Side-chain replacements in a minibinder against the ferric uptake regulation protein

The starting design is a 79-residue minibinder that rests its third and fourth helices, and the loop between them, against a largely helical surface of the bacterial ferric uptake regulation protein. All structures and binding effects described here are computed, and none is measured.

Target sequence: MPFSTRAEAALRRRGGRITRARRALLELIERSARPLGPRELQSLLASEGVQMDRVSVYRNLSALLELGLLHRVVGSSAVRPCAEREERCHHAIVCSQCGSAREFHSGALERALGEVRRATRYRVQGHVLELRGLCERCQR

Starting design: NNVTKEELARVESYEEFLDVAERYAKRTKDPKARRMAREWMDFFRSMIRGGGGYGDKEEALRDFKEFIRKAMEEEERRQ

Modelled complex:
């Protein structure tokens, strides 16, 4: 299921309306090849004839992050959509040169997180793990 | 109390920015600027209550400072 469809459904469940501007924002995030920040999102929306105040962009991104539909790139205001299956936590690797991102799963990491949960006796409510590196293309 | 450029330069926390946005919204005569300031207030409240988890704090605060600066300049031109 596409990101924009999942996001619209989640926002509607909270009682939100899907305005034309909000839909345009979601579709822009979905089709982008790289993470985008609030300034870039606003600018790209404007280039498509959609006006959205910067604070409205911030509020939309905050809501989507809270719902687990977006991930923030560590050390940046840029966001990327989450894969449908990993709504509690996400593991990603991001190319520091071109910004491409890949989600990954590792049984070893999940087991390590399980050990931390048991050792601390915390009810863990989420986590984020982001690796930075160079993709195969940018290594050349 | 009116917001000053010196005060704006010194604020650093979401709580301080919320206070600035509130005072500006109360004093401004421009309904569009007041509405936008209230949207910033809601954003800052959300960040304070949610533990400040959204993105680059410095970028968001820079954008708010720019909003206030431009709004104050526009008000000065109308006088």
């Amino acid at each position: 299921m596409p990101f924009s469809t999942r996001a619209e459904a989640a926002l509607r469940r909270r009682g939100g309306r899907i305005t034309r501007a909000r839909r345009a924002l979601l579709e822009l995030i979905e089709r982008s090849a790289r993470p985008l920040g609030p300034r870039e999102l606003q600018s790209l929306l404007a280039s498509e004839g959609v006006q959205m105040d910067r604070v409205s962009v911030y509020r939309n991104l905050s809501a989507l992050l809270e719902l687990g539909l977006l991930h923030r790139v560590v050390g940046s205001s840029a966001v990327r959509p989450c894969a449908e299956r990993e709504e509690r936590c996400h593991h990603a690797i991001v190319c520091s040169q071109c910004g491409s991102a890949r989600e990954f799963h590792s049984g070893a990491l999940e087991r390590a997180l399980g050990e931390v949960r048991r050792a601390t006796r915390y009810r863990v409510q989420g986590h984020v793990l982001e690796l930075r590196g160079l993709c195969e293309r940018c290594q050349r | 109390n009116n917001v000053t450029k010196e005060e704006l330069a010194r604020v650093e926390s979401y709580e301080e920015f919320l206070d600035v946005a509130e005072r500006y919204a109360k004093r401004t005569k421009d309904p569009k600027a007041r509405r936008m300031a209230r949207e910033w207030m809601d954003f800052f409240r959300s960040m304070i209550r949610g533990g400040g988890g959204y993105g680059d704090k410095e970028e968001a605060l820079r954008d708010f400072k720019e909003f206030i600066r431009k709004a104050m300049e526009e008000e000065e031109r109308r006088q």

On binder helix 3, M36 lies against target D53, E39 meets target V55 and S56, and D42 pairs with target R59. Binder W40 and F43 flank target Y58, which is also met by Y54 from the binder's loop and by A60 and D63 from helix 4. Binder D56 and E59 reach target S77, and binder R62 sits near the like charge of target R39. This design is the initial running best.

The first candidate carries E59→Q in helix 4, where the glutamate forms a hydrogen bond with target S77. The predicted effect on binding is about neutral, and the replacement is not kept. The glutamine lies against target R39 instead, and binder Y54 picks up target P38, so the new contacts may offset the lost bond.

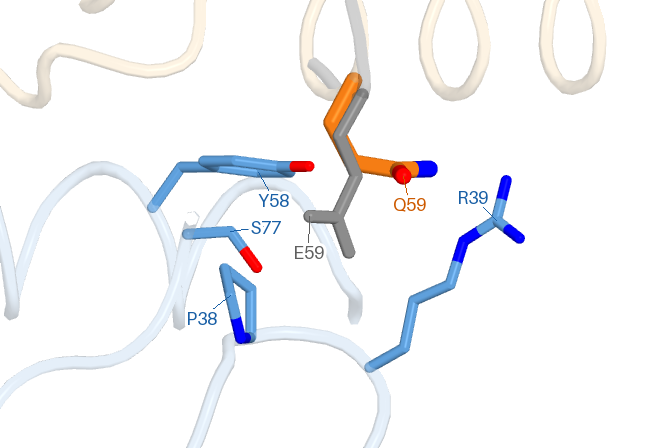
Binder E59→Q near target P38, R39, Y58 and S77, with the old side chain gray, the new one orange and target residues blue. Dashes in these pictures mark polar contacts in a single prediction; only those that persist from model to model count as bonds in the text.

W40→I replaces the helix 3 tryptophan that covers target V55 and Y58. Predicted affinity falls, so tryptophan stays. No reliable bound structure emerges, but isoleucine is plausibly too small to cover the same surface.

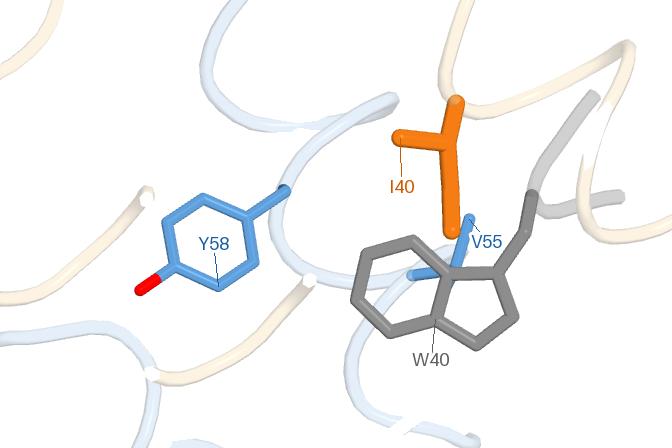
Binder W40→I beside target V55 and Y58.

D42→N removes the charge from a helix 3 residue that forms a salt bridge with target R59. Once it is made, the binder is expected to grip about as tightly as the running best, which stands. The asparagine only grazes that arginine, suggesting that this salt bridge adds little.

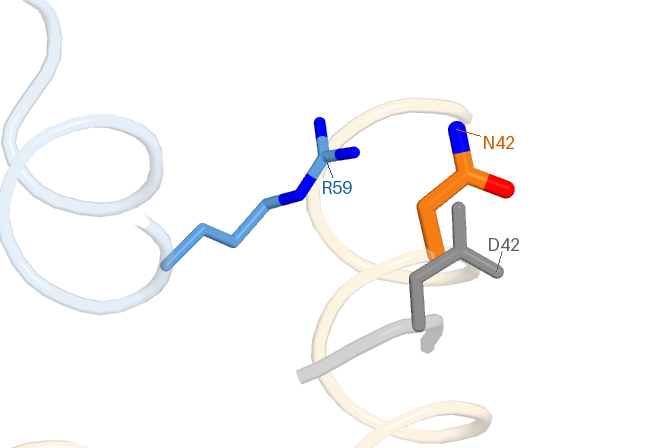
Binder D42→N beside target R59.

E39→V alters the helix 3 glutamate that touches target V55 and hydrogen-bonds to target S56. Set against the running best, this variant is a weaker binder in the prediction and is dropped. Its placement is uncertain, though a short, branched valine cannot form that side-chain bond and generally suits helices less well.

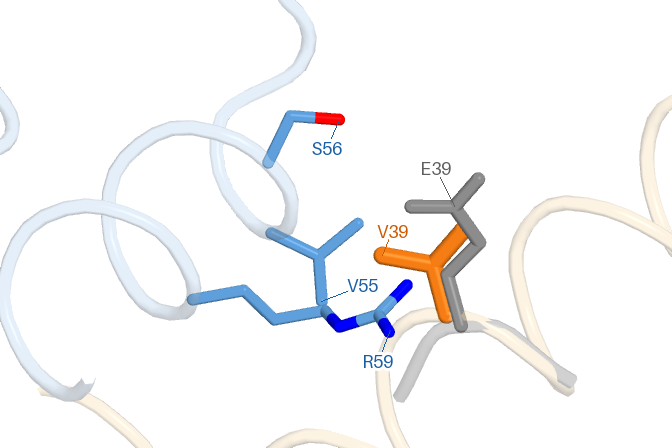
Binder E39→V, overlaid on the earlier design's pose, with target V55, S56 and R59.

E39→K reverses the charge of the same glutamate beside target V55 and S56. The model expects improved binding, and this candidate becomes the running best. Lysine keeps the contact with target V55 and forms a salt bridge with target D53. Its long chain probably supplies packing while carrying a positive charge to the acid.

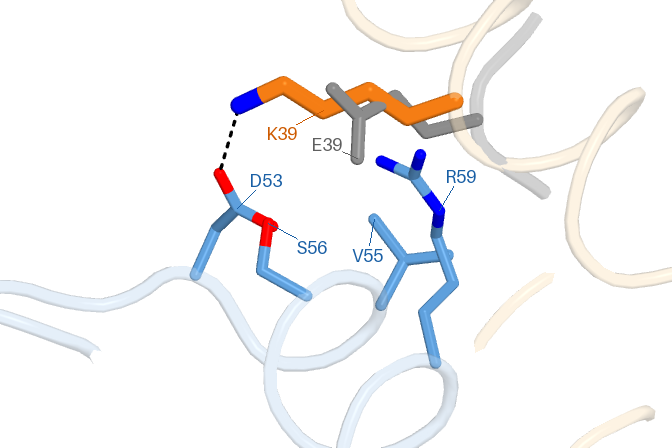
Binder E39→K with target D53, V55, S56 and R59.

G55→V + E59→S changes a loop glycine that only brushes target R72 and a glutamate that now pairs with target R39 and bonds to target S77. The predicted effect is strongly favorable, and both replacements are carried forward. Binder V55 nestles against target Y58, L61 and S62, while binder S59 hydrogen-bonds to target Y58 through both backbone and side chain. Binder D56 also gains a salt bridge with target R72 and contact with target S76. A closer fit around the tyrosine may explain the gain, though neither replacement can be credited alone.

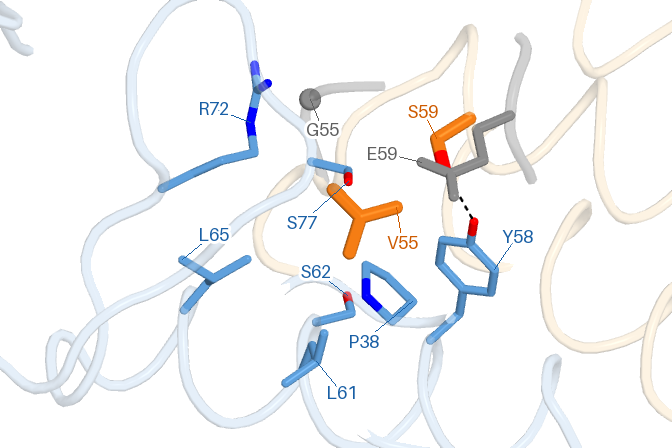
Binder G55→V + E59→S with target Y58, L61, S62, R72 and S77 among the residues shown.

D56→P replaces the loop aspartate that pairs with target R72 and lies against target S76 and S77. The result is a large loss of predicted affinity, and aspartate is retained. Proline touches target Y58 instead, binder Y54 gains contacts, and binder V55 leaves target S62. A salt bridge from binder E66 to target R39 also disappears. Lost charge and a constrained loop backbone could both contribute.

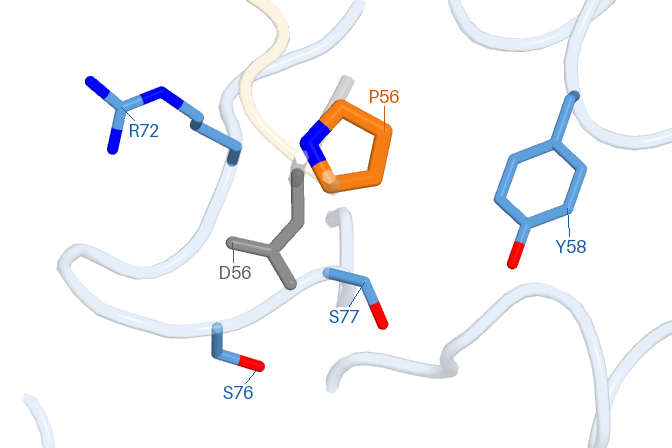
Binder D56→P with target Y58, R72, S76 and S77.

D56→I puts a hydrophobic side chain in place of that aspartate, next to target R72, S76 and S77. The binder is predicted to grip far more loosely, so the running best is unchanged. No dependable pose is found. Like proline, isoleucine cannot pair with the arginine, which points to a role for the charge.

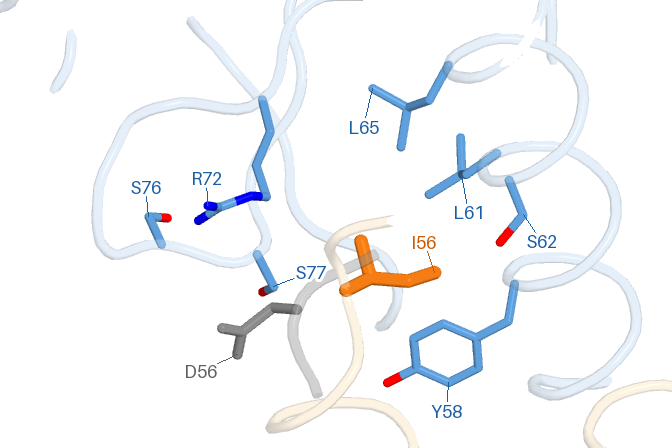
Binder D56→I with nearby target residues including Y58, R72, S76 and S77.

W40→L exchanges the tryptophan over target V55 and Y58 for leucine. This variant is modelled as a much weaker binder than the running best and is set aside. Its contacts cannot be assigned with confidence. Since leucine is hydrophobic and suits helices, the missing feature is probably the broad aromatic ring.

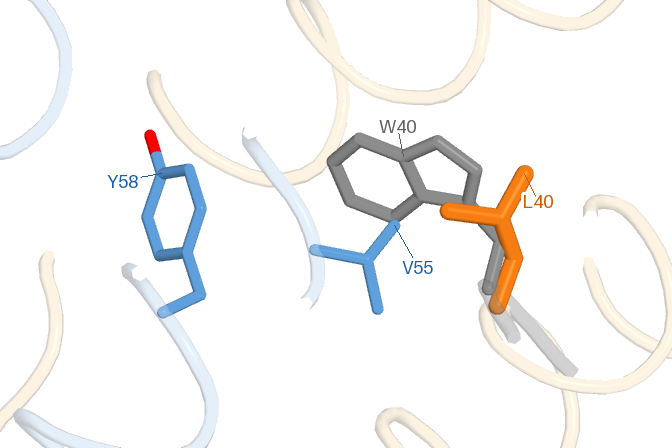
Binder W40→L beside target V55 and Y58.

G53→S adds a side chain to a loop glycine whose backbone hydrogen-bonds to target S62. The model expects greatly diminished binding, and glycine stays. The serine loses those bonds and only skims target R72. Binder D56 also loses packing against that arginine, and binder S59 loses its side-chain bond to target Y58. Glycine may permit a loop shape that positions these neighbors.

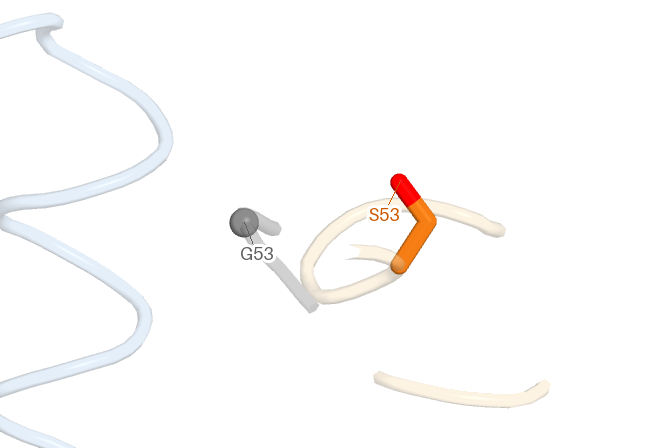
Binder G53→S, with the old binder overlaid on the new pose and no target residue near enough to draw.

D63→E lengthens the helix 4 acid that pairs with target R39 and R54 and hydrogen-bonds to target Y58. The computed effect is strongly unfavorable, and the replacement is discarded. Glutamate keeps both salt bridges but loses the bond to target Y58. Binder S59 loses its bonds to the same tyrosine, and binder D56 its salt bridge with target R72. Side-chain length therefore seems to matter even when charge is preserved.

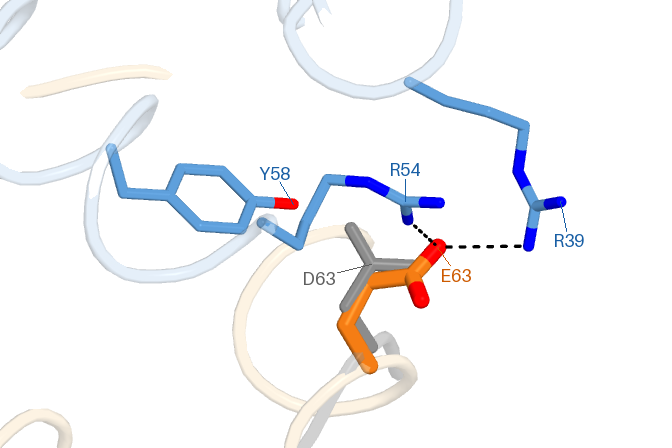
Binder D63→E with target R39, R54 and Y58.

K39→Y + S59→Q replaces the lysine that meets target D53 and V55 and the serine bonded to target Y58. Predicted affinity drops sharply, and neither replacement is kept. No trustworthy structure is available. Loss of the lysine's charge or added bulk near the target tyrosine could each be responsible.

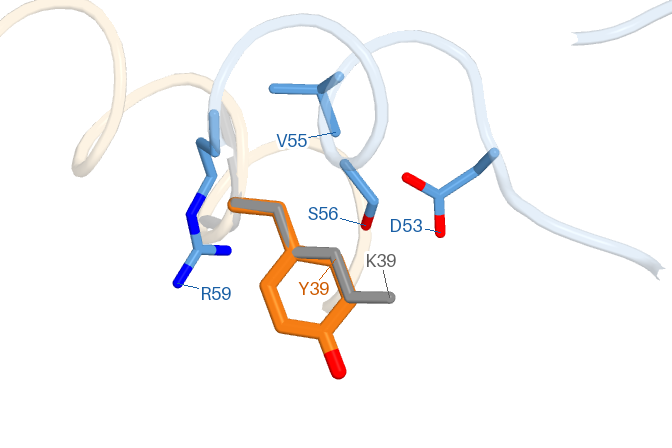
Binder K39→Y, overlaid on the earlier design's pose, with target D53, V55, S56 and R59.

D63→A removes the carboxylate that links target R39, R54 and Y58. With this change the binder is expected to hold much more loosely, so aspartate remains. The bound arrangement is unresolved, but alanine can supply neither the salt bridges nor the side-chain hydrogen bond, a likely cause.

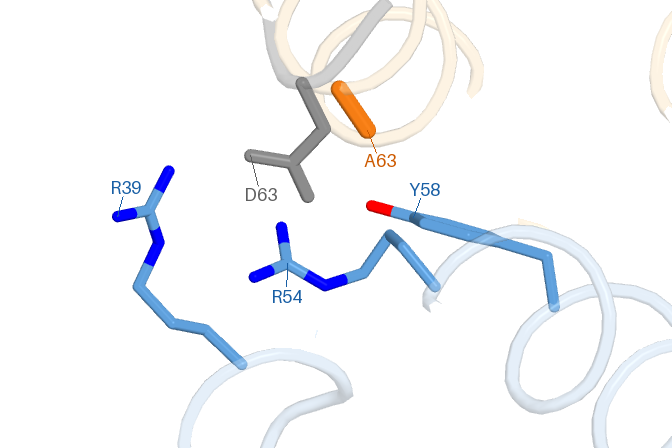
Binder D63→A with target R39, R54 and Y58.

S59→V changes only the serine that hydrogen-bonds to target Y58. Against the running best, the variant is a far weaker predicted binder and is not adopted. Valine makes marginal contact with target Y58 and S77, binder A60 loses its backbone bond to that tyrosine, and binder D56 loses packing with target R72 and S76. A branched, nonpolar side chain may keep helix 4 from seating closely.

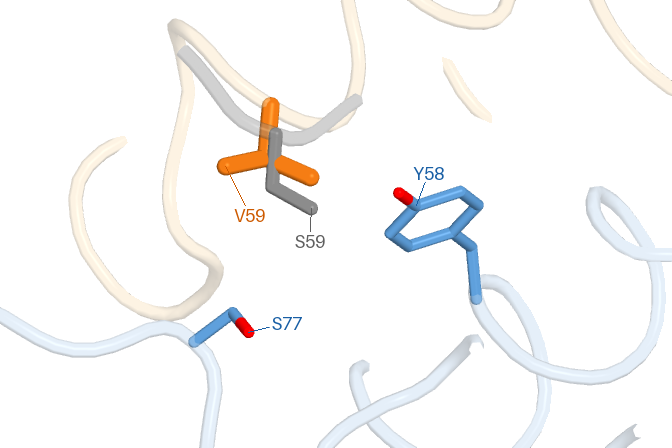
Binder S59→V beside target Y58 and S77.

F17→A + G50→K alters positions in helices 2 and 3, respectively, neither of which has a persistent target contact. The model expects improved binding, and the pair enters the running best. Binder K50 lies against target E66 and forms a salt bridge with it, and binder Y54 now touches that glutamate too. Binder A17 has no steady partner on the target. The new charge pair is a plausible explanation, but the two replacements are not tested separately.

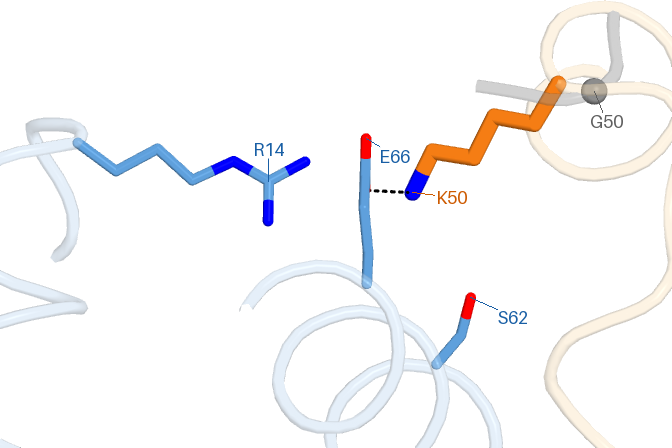
Binder G50→K with target R14, S62 and E66.

S59→T + A60→Y enlarges adjacent helix 4 residues whose backbones hydrogen-bond to target Y58. The predicted effect is very unfavorable, and the running best stands. The new tyrosine still touches target Y58, but the threonine scarcely does, and both backbone bonds vanish. Binder V55 loses its packing with target Y58, binder K50 and Y54 lose theirs with target E66, and binder R62 approaches the like-charged target R39. The combined bulk probably shifts the interface.

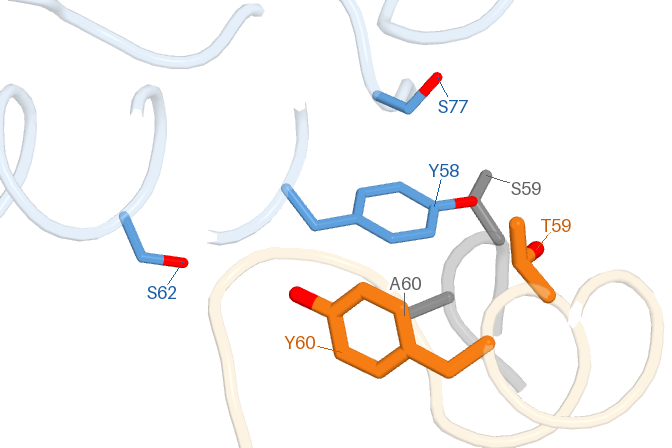
Binder S59→T + A60→Y with target Y58, S62 and S77.

W40→E places an acid where tryptophan covers target V55 and Y58. The variant shows a large predicted affinity loss and is dropped. It cannot be placed reliably, but the result fits a need for broad, nonpolar coverage here.

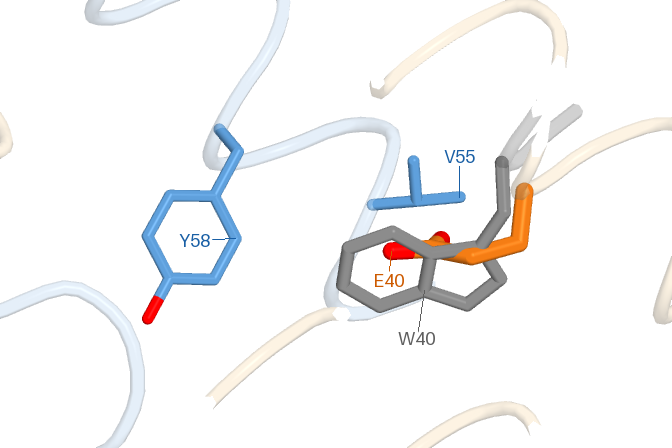
Binder W40→E, overlaid on the earlier design's pose, with target V55 and Y58.

D56→F + D63→L replaces the aspartates paired with target R72 and R54, respectively, the second of which also bonds to target Y58. Once both are made, the modelled grip is far looser, and neither is carried forward. The pose is uncertain. Losing the charge pairs is a likely cause, consistent with the single replacements that remove either charge.

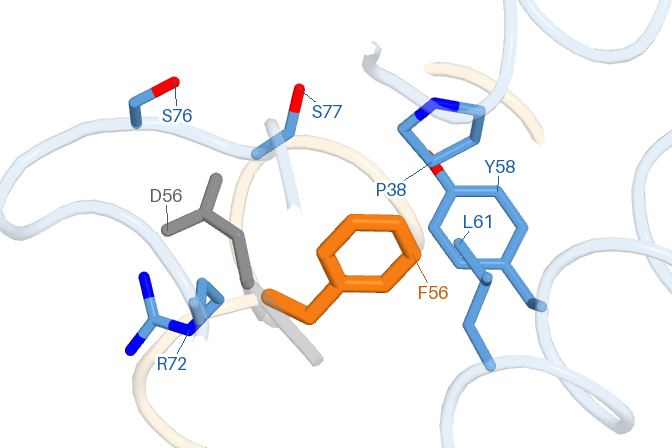
Binder D56→F, overlaid on the earlier design's pose, with target P38, Y58, L61, R72, S76 and S77.

S59→R puts a long, positive side chain on the residue whose backbone bonds to target Y58. The variant is computed to be a much weaker binder than the running best, so serine stays. Without a reliable structure the reason is tentative, but arginine may crowd the tyrosine or be repelled by target R39.

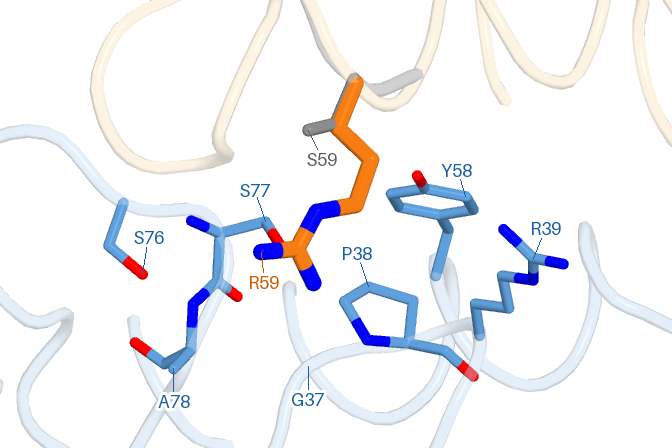
Binder S59→R, overlaid on the earlier design's pose, with target residues including R39, Y58 and S77.

The best design overall carries F17→A + E39→K + G50→K + G55→V + E59→S. It is predicted to bind far better than the starting design, and its interface is modelled with confidence.

Final design: NNVTKEELARVESYEEALDVAERYAKRTKDPKARRMARKWMDFFRSMIRKGGGYVDKESALRDFKEFIRKAMEEEERRQ

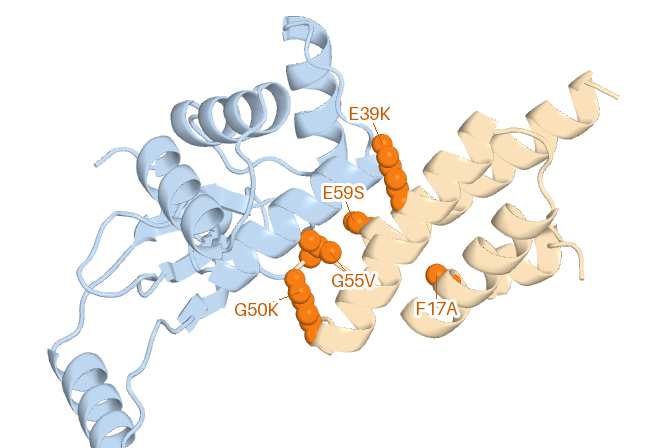
The final complex, with the target pale blue, the binder pale orange and side chains that differ from the start as orange spheres.

The predictions favor a binder that closely surrounds target Y58. On the binder, this calls for tryptophan at 40, supported by F43, small residues at 59 and 60 whose backbones can bond to the tyrosine, and aspartate at 63 to link it with target R54. In the binder's loop they favor glycine at 53 and aspartate at 56, facing target R72. Valine at 55, tested only together with serine at 59, adds packing against target Y58, L61 and S62.

Around this center, the predictions favor lysine at binder position 39 opposite target D53 and, less certainly, at 50 opposite target E66, while the charge of binder D42 appears dispensable. They disfavor aliphatic or acidic substitutes for binder W40, valine at 39, serine at 53, added bulk around 59 and 60, nonpolar residues at 56 or 63, and even the lengthening of binder D63 to glutamate.